Side-chain edits in a minibinder against a YbaB/EbfC family protein

A binder must pay for the water it strips from its target. On the YbaB/EbfC family nucleoid-associated protein considered here, helices and loops mix nonpolar groups with charges and exposed backbone, and each needs a suitable partner if it is buried. All structures and outcomes below come from computation, not experiment.

Target: MDSESIEKRLAKAMAQLEATEAAVAEAEGQLAHAEATVRSSDRAVEVTVTAQGDLTSVTFLDGKYRNMPAGQLAASVLEAVQEARARMARKVMATFEPFTKPNPEAPEISGFDVDWNKIFGPGVLEGPRSDRRRGAGRLRDEISEDPED

Starting 89-residue binder: MNEENKDEKAEEIEEFKKILIEIIRKVEKAAKGNPKLSPRIKILNKRLDKLLEKILSNEGDSFVDNFSIIPDIIVLIKILQILKIFKKQ

In silico complex, binder last:
């Protein structure tokens, strides 16, 4: 009869959950002050985006805008903002990825693969310059999937 | 304007809801066979319900709203890992 053994394992797992909640909250607090500053590829514009996705700064560099058509300048700003958001999304992913790794104290529990593209939306992680193929990963793969979907 | 993104986001939220409901059902089934686990199972179910409420209330389409639910998703993933311990028993 292993009822007491299961209770001890559950109590340990609940303690680990509480510790994880505290560590995640600490990481979230550190990330709340993070910023990404990005220059456009033509170096005409520099933007800053917060972890909350807020655009807090746009700086026009070296007077280059004076020789740019408005459409080109707008494209440079959009490019820089999209790349800054990609960097912030990657920073968020890197910050929280360790919490998704397999627990070595419970090796029978396989790790799970968080589908960050579904969380952030398609294309956000790659930014405006990425043609890179992404490996597939799904948040729902960690437990039995909806078998008919 | 963002109708395509809203539809995709709503589908993601509905998918998470399906997963949470299935997990709650599996946890309740496991608890029926072991009365000593029922109090801890109730705690897990409470946390799952709370997480589901947060996910449902986070219906904004801004980048900020997506960041605010990530800690809750990590906690959900840890709860799923706890449930896998029960499944292997």
């Amino acid at each position: 009869m292993d009822s007491e053994s299961i209770e001890k394992r559950l109590a340990k797992a609940m303690a680990q959950l509480e510790a994880t909640e505290a560590a995640v909250a600490e990481a979230e607090g550190q990330l709340a002050h993070a910023e990404a500053t990005v220059r456009s590829s033509d170096r005409a514009v520099e933007v800053t985006v917060t972890a909350q996705g807020d655009l807090t700064s746009v700086t026009f560099l070296d007077g280059k805008y004076r020789n740019m058509p408005a459409g080109q300048l707008a494209a440079s700003v959009l490019e820089a903002v999209q790349e800054a958001r990609a960097r912030m999304a990657r920073k968020v992913m890197a910050t929280f990825e360790p919490f998704t790794k397999p627990n070595p104290e419970a090796p029978e529990i396989s790790g799970f693969d968080v589908d960050w593209n579904k969380i952030f939306g398609p294309g956000v992680l790659e930014g405006p310059r990425s043609d890179r193929r992404r490996g597939a990963g799904r948040l729902r793969d960690e437990i039995s999937e909806d078998p008919e979907d | 304007m963002n109708e395509e993104n809203k539809d995709e986001k709503a589908e993601e939220i509905e998918e998470f809801k399906k997963i949470l409901i299935e997990i709650i059902r599996k946890v309740e089934k496991a608890a029926k066979g072991n009365p000593k686990l029922s109090p801890r199972i109730k705690i897990l179910n409470k946390r799952l319900d709370k997480l589901l409420e947060k996910i449902l209330s986070n219906e904004g389409d801004s980048f900020v709203d997506n960041f605010s639910i990530i800690p809750d998703i990590i906690v959900l993933i840890k709860i799923l890992q706890i449930l896998k311990i029960f499944k292997k028993q």

The starting design has no reliably predicted binding mode. Each step edits the parent, the best design so far, and only an improvement replaces it. Edits always refer to the binder.

Step 1. I70V+I74G is predicted to bind less well than the parent. Both edits remove nonpolar bulk from helix 3, but neither design docks convincingly, so contacts cannot explain the loss.

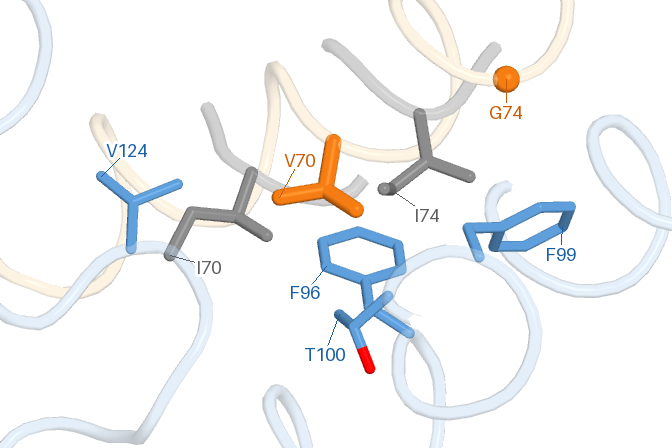
I70V+I74G near target F96, F99 and T100, with the old binder laid onto the new pose, old side chains gray, new ones orange and target residues blue. In every panel, a dashed line is a polar contact in that particular model; the description keeps to bonds found in a majority of the models.

Step 2. K9Q is likely a tighter binder and becomes the parent. A credible pose emerges, although Q9, in helix 1, only grazes target K118. Removing a positive charge near that lysine may help, but so faint a contact explains little.

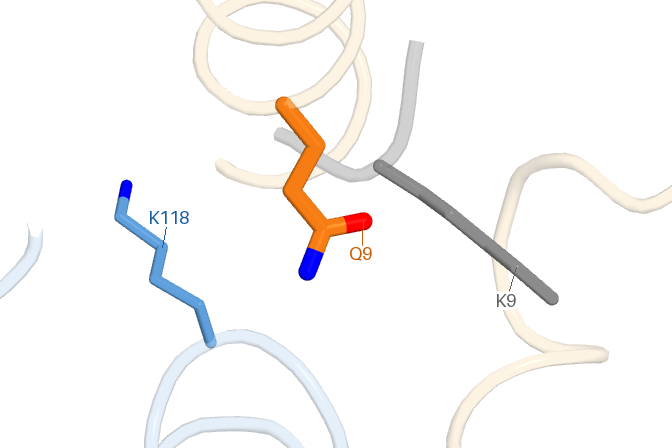
K9Q beside target K118.

Step 3. In predicted binding, Q81E is neither a gain nor a loss. This helix 3 position trades a hydrogen bond to the backbone of target S110 for packing against target I109. The pose shifts, and contacts gained elsewhere may offset those lost.

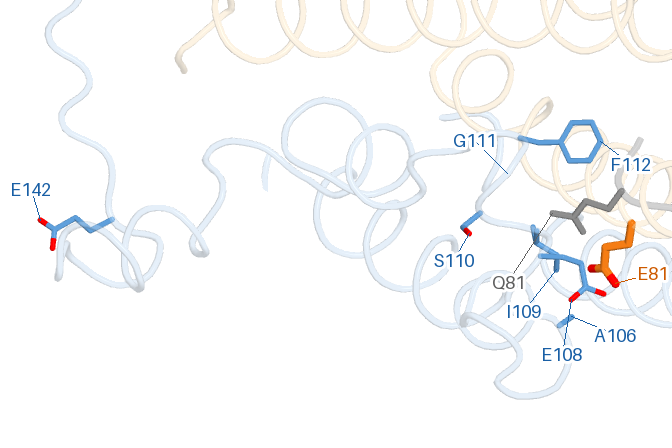
Q81E beside target I109, S110 and G111.

Step 4. L44Y+I82L+K88L is computed to be worse than the parent. L44 in helix 2 had rested on target M14, and I82 in helix 3 on target A13 and L17, while K88 had no stable partner. The variant no longer docks reliably, perhaps because those nonpolar sites are sensitive to shape.

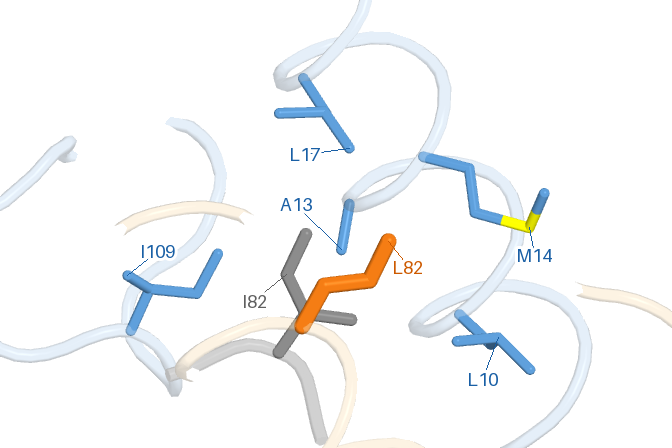
I82L near target A13, M14 and L17.

Step 5. For F67L+P71G+V75I, all in helix 3, the prediction is parity. L67 keeps target V92 and exchanges target Q52 for L31 and A51. Glycine largely gives up proline's packing on target V24, E28 and F96, while I75 adds target T20 to E21. These changes may cancel.

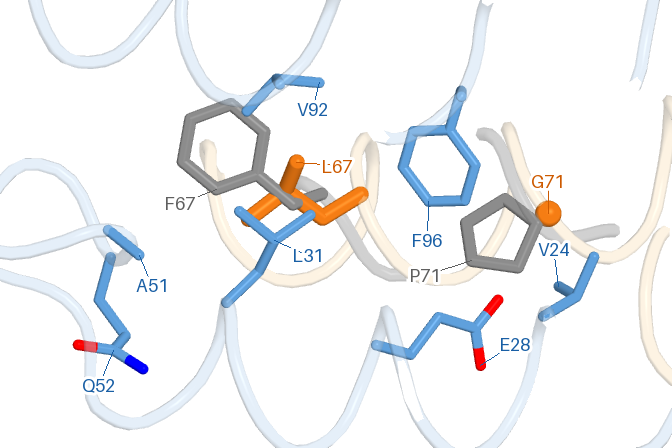
F67L and P71G near target V24, E28, V92 and F96.

Step 6. R40Y+L44I+F67L is likely on par with the parent. In helix 2, Y40 keeps target L10 and A11 but loses M14, which I44 still covers. L67 retains only target V92. Much of the nonpolar packing thus survives.

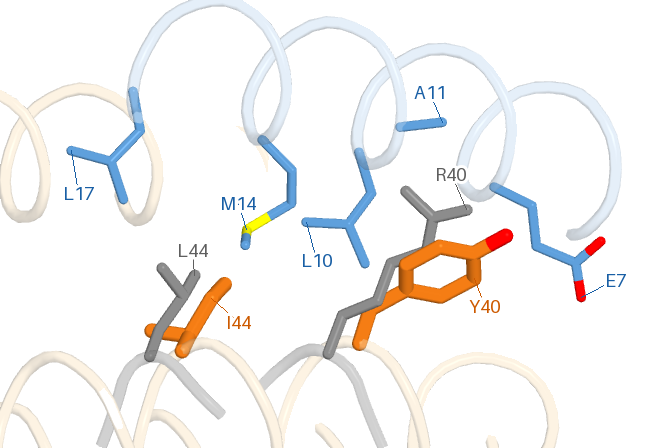
R40Y and L44I beside target L10, A11 and M14.

Step 7. R40F+I85W is a predicted improvement and is carried forward. F40 lies on target L10, A13 and M14, a nonpolar patch that plausibly suits a ring better than a charge. In helix 3, I85 reached only target I109, whereas the broad indole also meets target R9, K12 and E108. The pose shifts, and binder K36 gains a salt bridge to target E7. Neither edit can be credited alone.

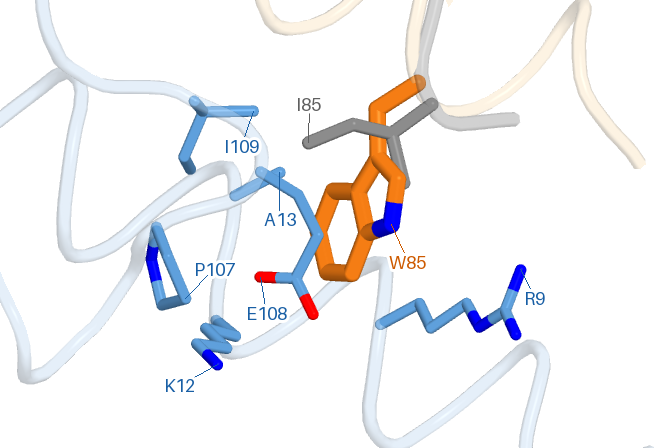
I85W among target R9, K12, E108 and I109.

Step 8. F63K is computed to bind worse. From the loop before helix 3, the phenylalanine had packed against target R85, A89, F120 and V124, whereas lysine finds no lasting partner. This single edit suggests that the largely nonpolar patch rewards a ring over a flexible charge.

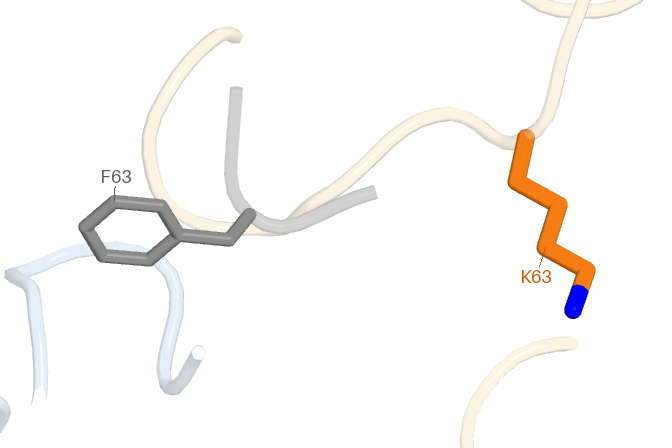
F63K, with the old binder laid onto the new pose and no target residue close enough to be drawn.

Step 9. V64I+N66R gives a predicted loss. Early in helix 3, I64 keeps target Q52 but loses G53. The hydrogen bond from position 66 moves from the backbone of target I119 to that of F120, and the pose shifts. The larger side chains may fit this end poorly.

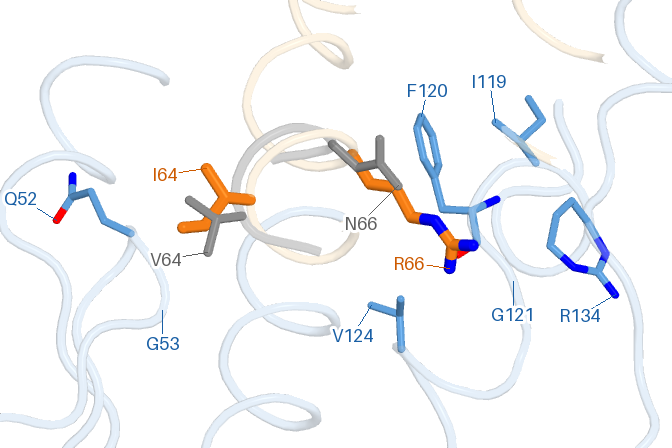
V64I and N66R near target Q52, G53, I119 and F120.

Step 10. R47Y+K78Q+F86I is likely tighter and becomes the parent. In helix 2, Y47 replaces a salt bridge to target E21 with a hydrogen bond, and binder K46 takes over the ion pair. In helix 3, Q78 hydrogen-bonds to target T20 and the F99 backbone, where lysine had bonded to the I109 backbone. I86 keeps target L10 but gives up R9 and A13. A neutral amide may be cheaper to bury than lysine, although no edit is isolated.

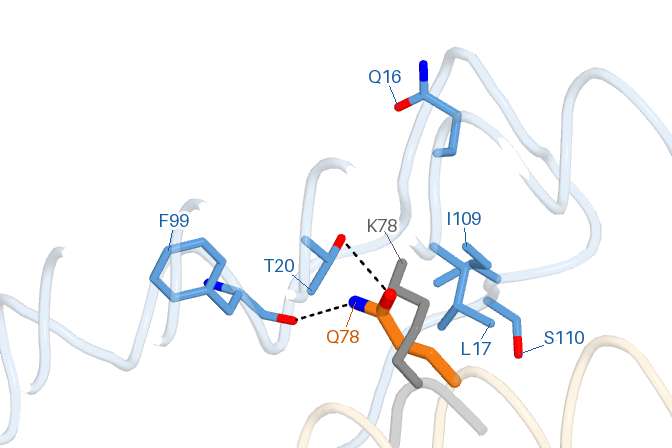
K78Q among target T20, F99 and I109.

Step 11. P71G+I77S+Q89F neither helps nor hurts predicted binding. G71 again barely reaches its target neighbors, S77 in helix 3 still touches target F112, and F89 at the chain end gains target R9. Binder N66 and Q78 lose hydrogen bonds to the target backbone, so the contacts do not readily explain the tie.

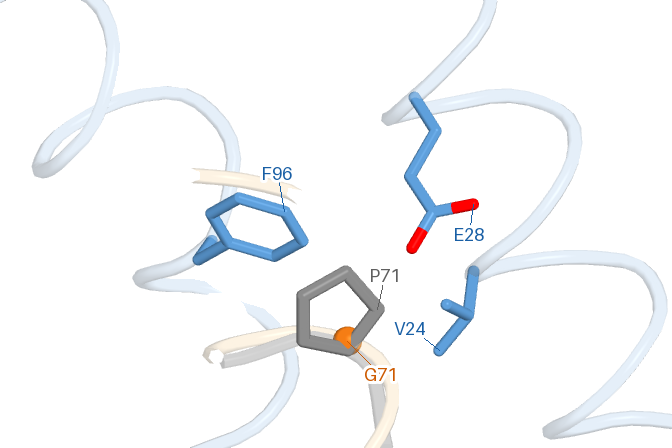
P71G near target V24, E28 and F96.

Step 12. V64N+N66I+I74D is computed to be far worse, with no dependable pose. V64 had packed on target Q52, N66 had bonded to the target I119 backbone, and I74 had nestled against target F96, F99 and F112. Burying a carboxylate among those rings is probably costly, though the other edits may contribute.

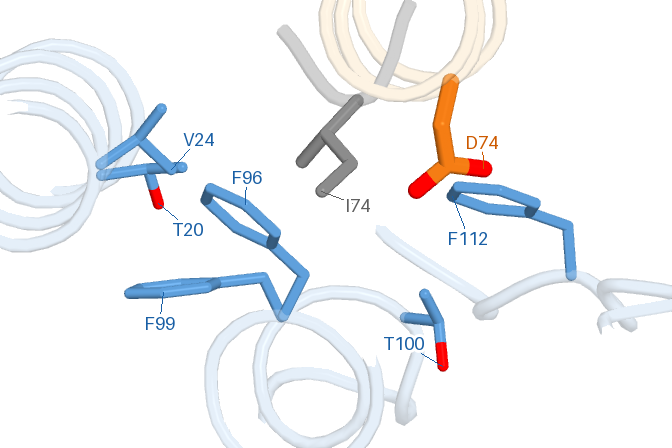
I74D near target F96, F99 and F112, with the variant laid onto the earlier design's pose.

Step 13. Y47K+F67L+V75I yields a predicted gain and is carried forward. K47 packs on target L17 and forms salt bridges with target E18 and E21, where tyrosine had engaged only E21. L67 keeps target V92 but loses A51. I75 packs against target L17, T20, E21 and V24, a stretch that valine scarcely reached. F67L and V75I both appeared in the tie of step 5, so the gain may depend on K47 or on the changed parent.

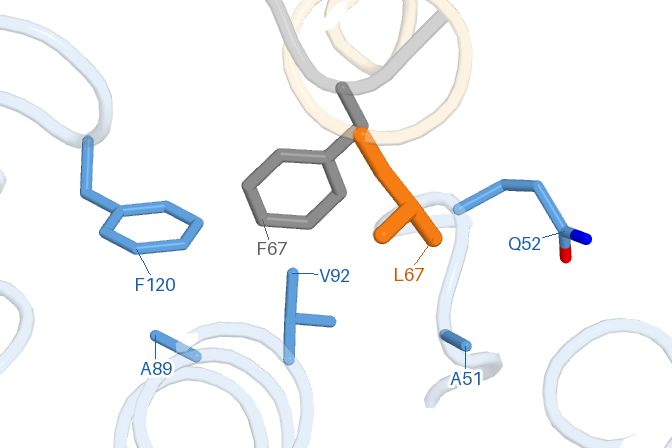
F67L near target A51 and V92.

Step 14. V64I+P71Y+Q78K is likely a far looser binder. The edited positions keep their partners: target Q52 for I64, target V24 and F96 for Y71, and target T20, F99 and I109 for K78. Nearby, however, binder I74 loses target T100, and binder I75 loses target L17 and V24. Added bulk or buried charge may pry helix 3 away.

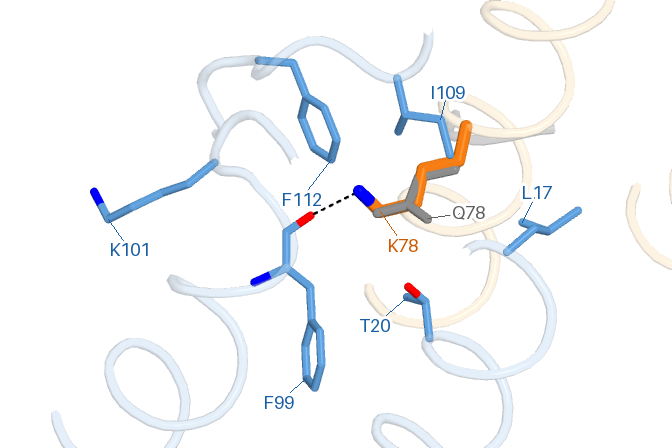
Q78K among target T20, F99 and I109.

Step 15. E12Y+Q81E is a predicted setback. Y12 in helix 1 gains packing on target D115, K118 and I119, plus a hydrogen bond to the D115 backbone. E81 forfeits glutamine's hydrogen bonds to target S110 and G111, and the shifted pose costs binder I70, I74 and I75 some packing. Q81E was tolerated in step 3, so any penalty may reflect the richer bonding that Q81 has since acquired.

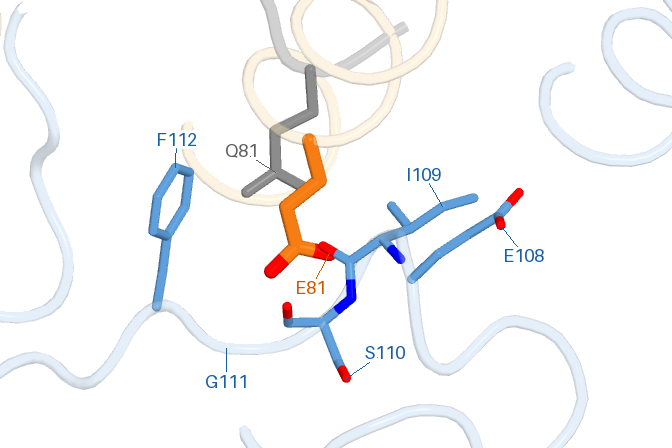
Q81E beside target S110, G111 and F112.

Step 16. F63N+N66I+Q81E is computed to be far worse. N63 loses the ring's contact with target G53, I66 packs on target F120 without bonding to the I119 backbone, and E81 is left only packing on target F112. The pose shifts, plausibly because hydrogen bonds disappear at both ends of helix 3.

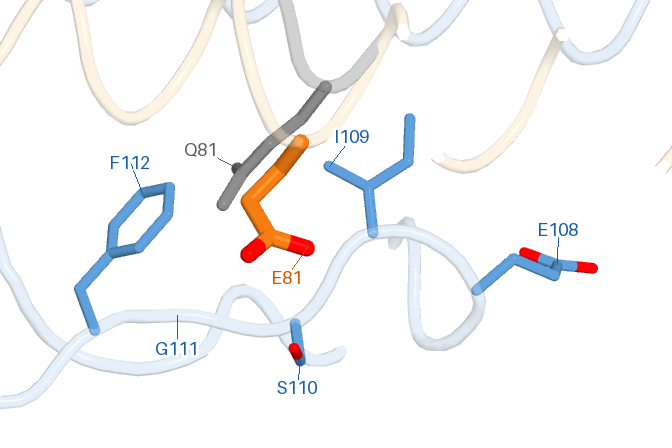
Q81E near target I109, S110 and F112.

Step 17. F63R+S68H+I70M gives a loss in predicted binding. R63 finds no stable partner. In helix 3, H68 gains a hydrogen bond to target E28, while M70 keeps target F96 and F120 but exchanges W116 and I119 for M93. The pose shifts, and the new bond apparently cannot repay the disturbed packing.

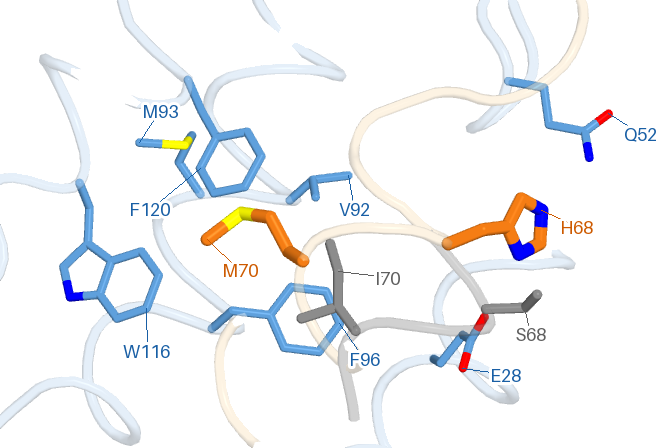
S68H and I70M near target E28, M93, F96 and W116.

Step 18. N66I is likely looser than the parent. Isoleucine packs on target A89, V92 and F120, but its side chain cannot supply asparagine's hydrogen bond to the target I119 backbone. Binder V64, I70 and I75 also lose contacts. This isolated edit suggests that a short polar group serves here better than extra nonpolar surface.

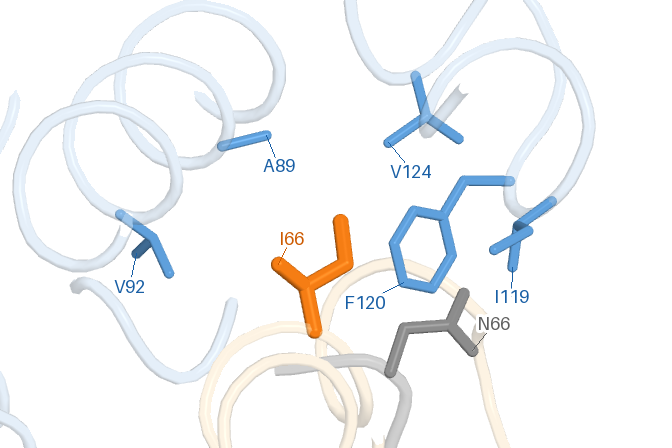
N66I near target A89, V92, I119 and F120.

The best design is that of step 13, which has a confidently modelled interface and is predicted to bind far better than the start. Its net edits are K9Q+R40F+R47K+F67L+V75I+K78Q+I85W+F86I.

Final binder: MNEENKDEQAEEIEEFKKILIEIIRKVEKAAKGNPKLSPFIKILNKKLDKLLEKILSNEGDSFVDNLSIIPDIIILIQILQILKWIKKQ

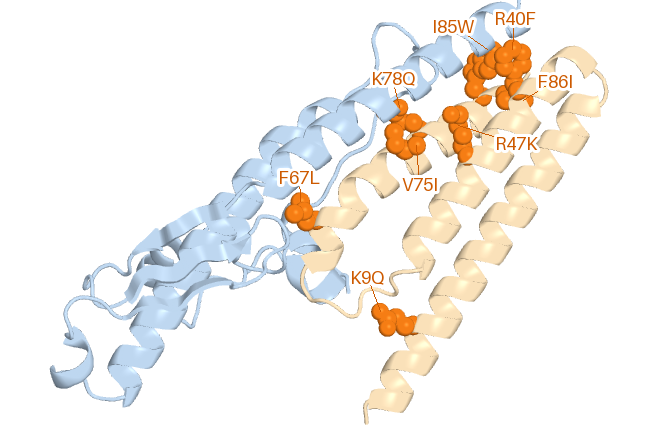
The final complex, with the target pale blue, the binder pale orange and side chains that differ from the start as orange spheres.

For this target, the predictions favor a nonpolar face on helices 2 and 3, held by a few polar anchors. Binder I70 and I74 supply branched aliphatic side chains to the aromatic cluster of target F96, F99, F112, W116 and F120. Binder F40, L44, I75, I82 and I86 cover the target helix from L10 to V24, with a broad W85 reaching across target R9 and E108. The favored polar groups are binder K47 opposite target E18 and E21, and neutral amides at binder 66, 78 and 81 that bond to the target backbone at I119, F99 and S110–G111, respectively.

Single edits most directly support keeping the ring at binder 63 and the asparagine at 66. More tentatively, because the evidence comes from combined edits, the predictions disfavor glycine or aspartate at binder 74, added bulk at 64 or 71, and charge at 78 or 81 once the amides there are fully engaged.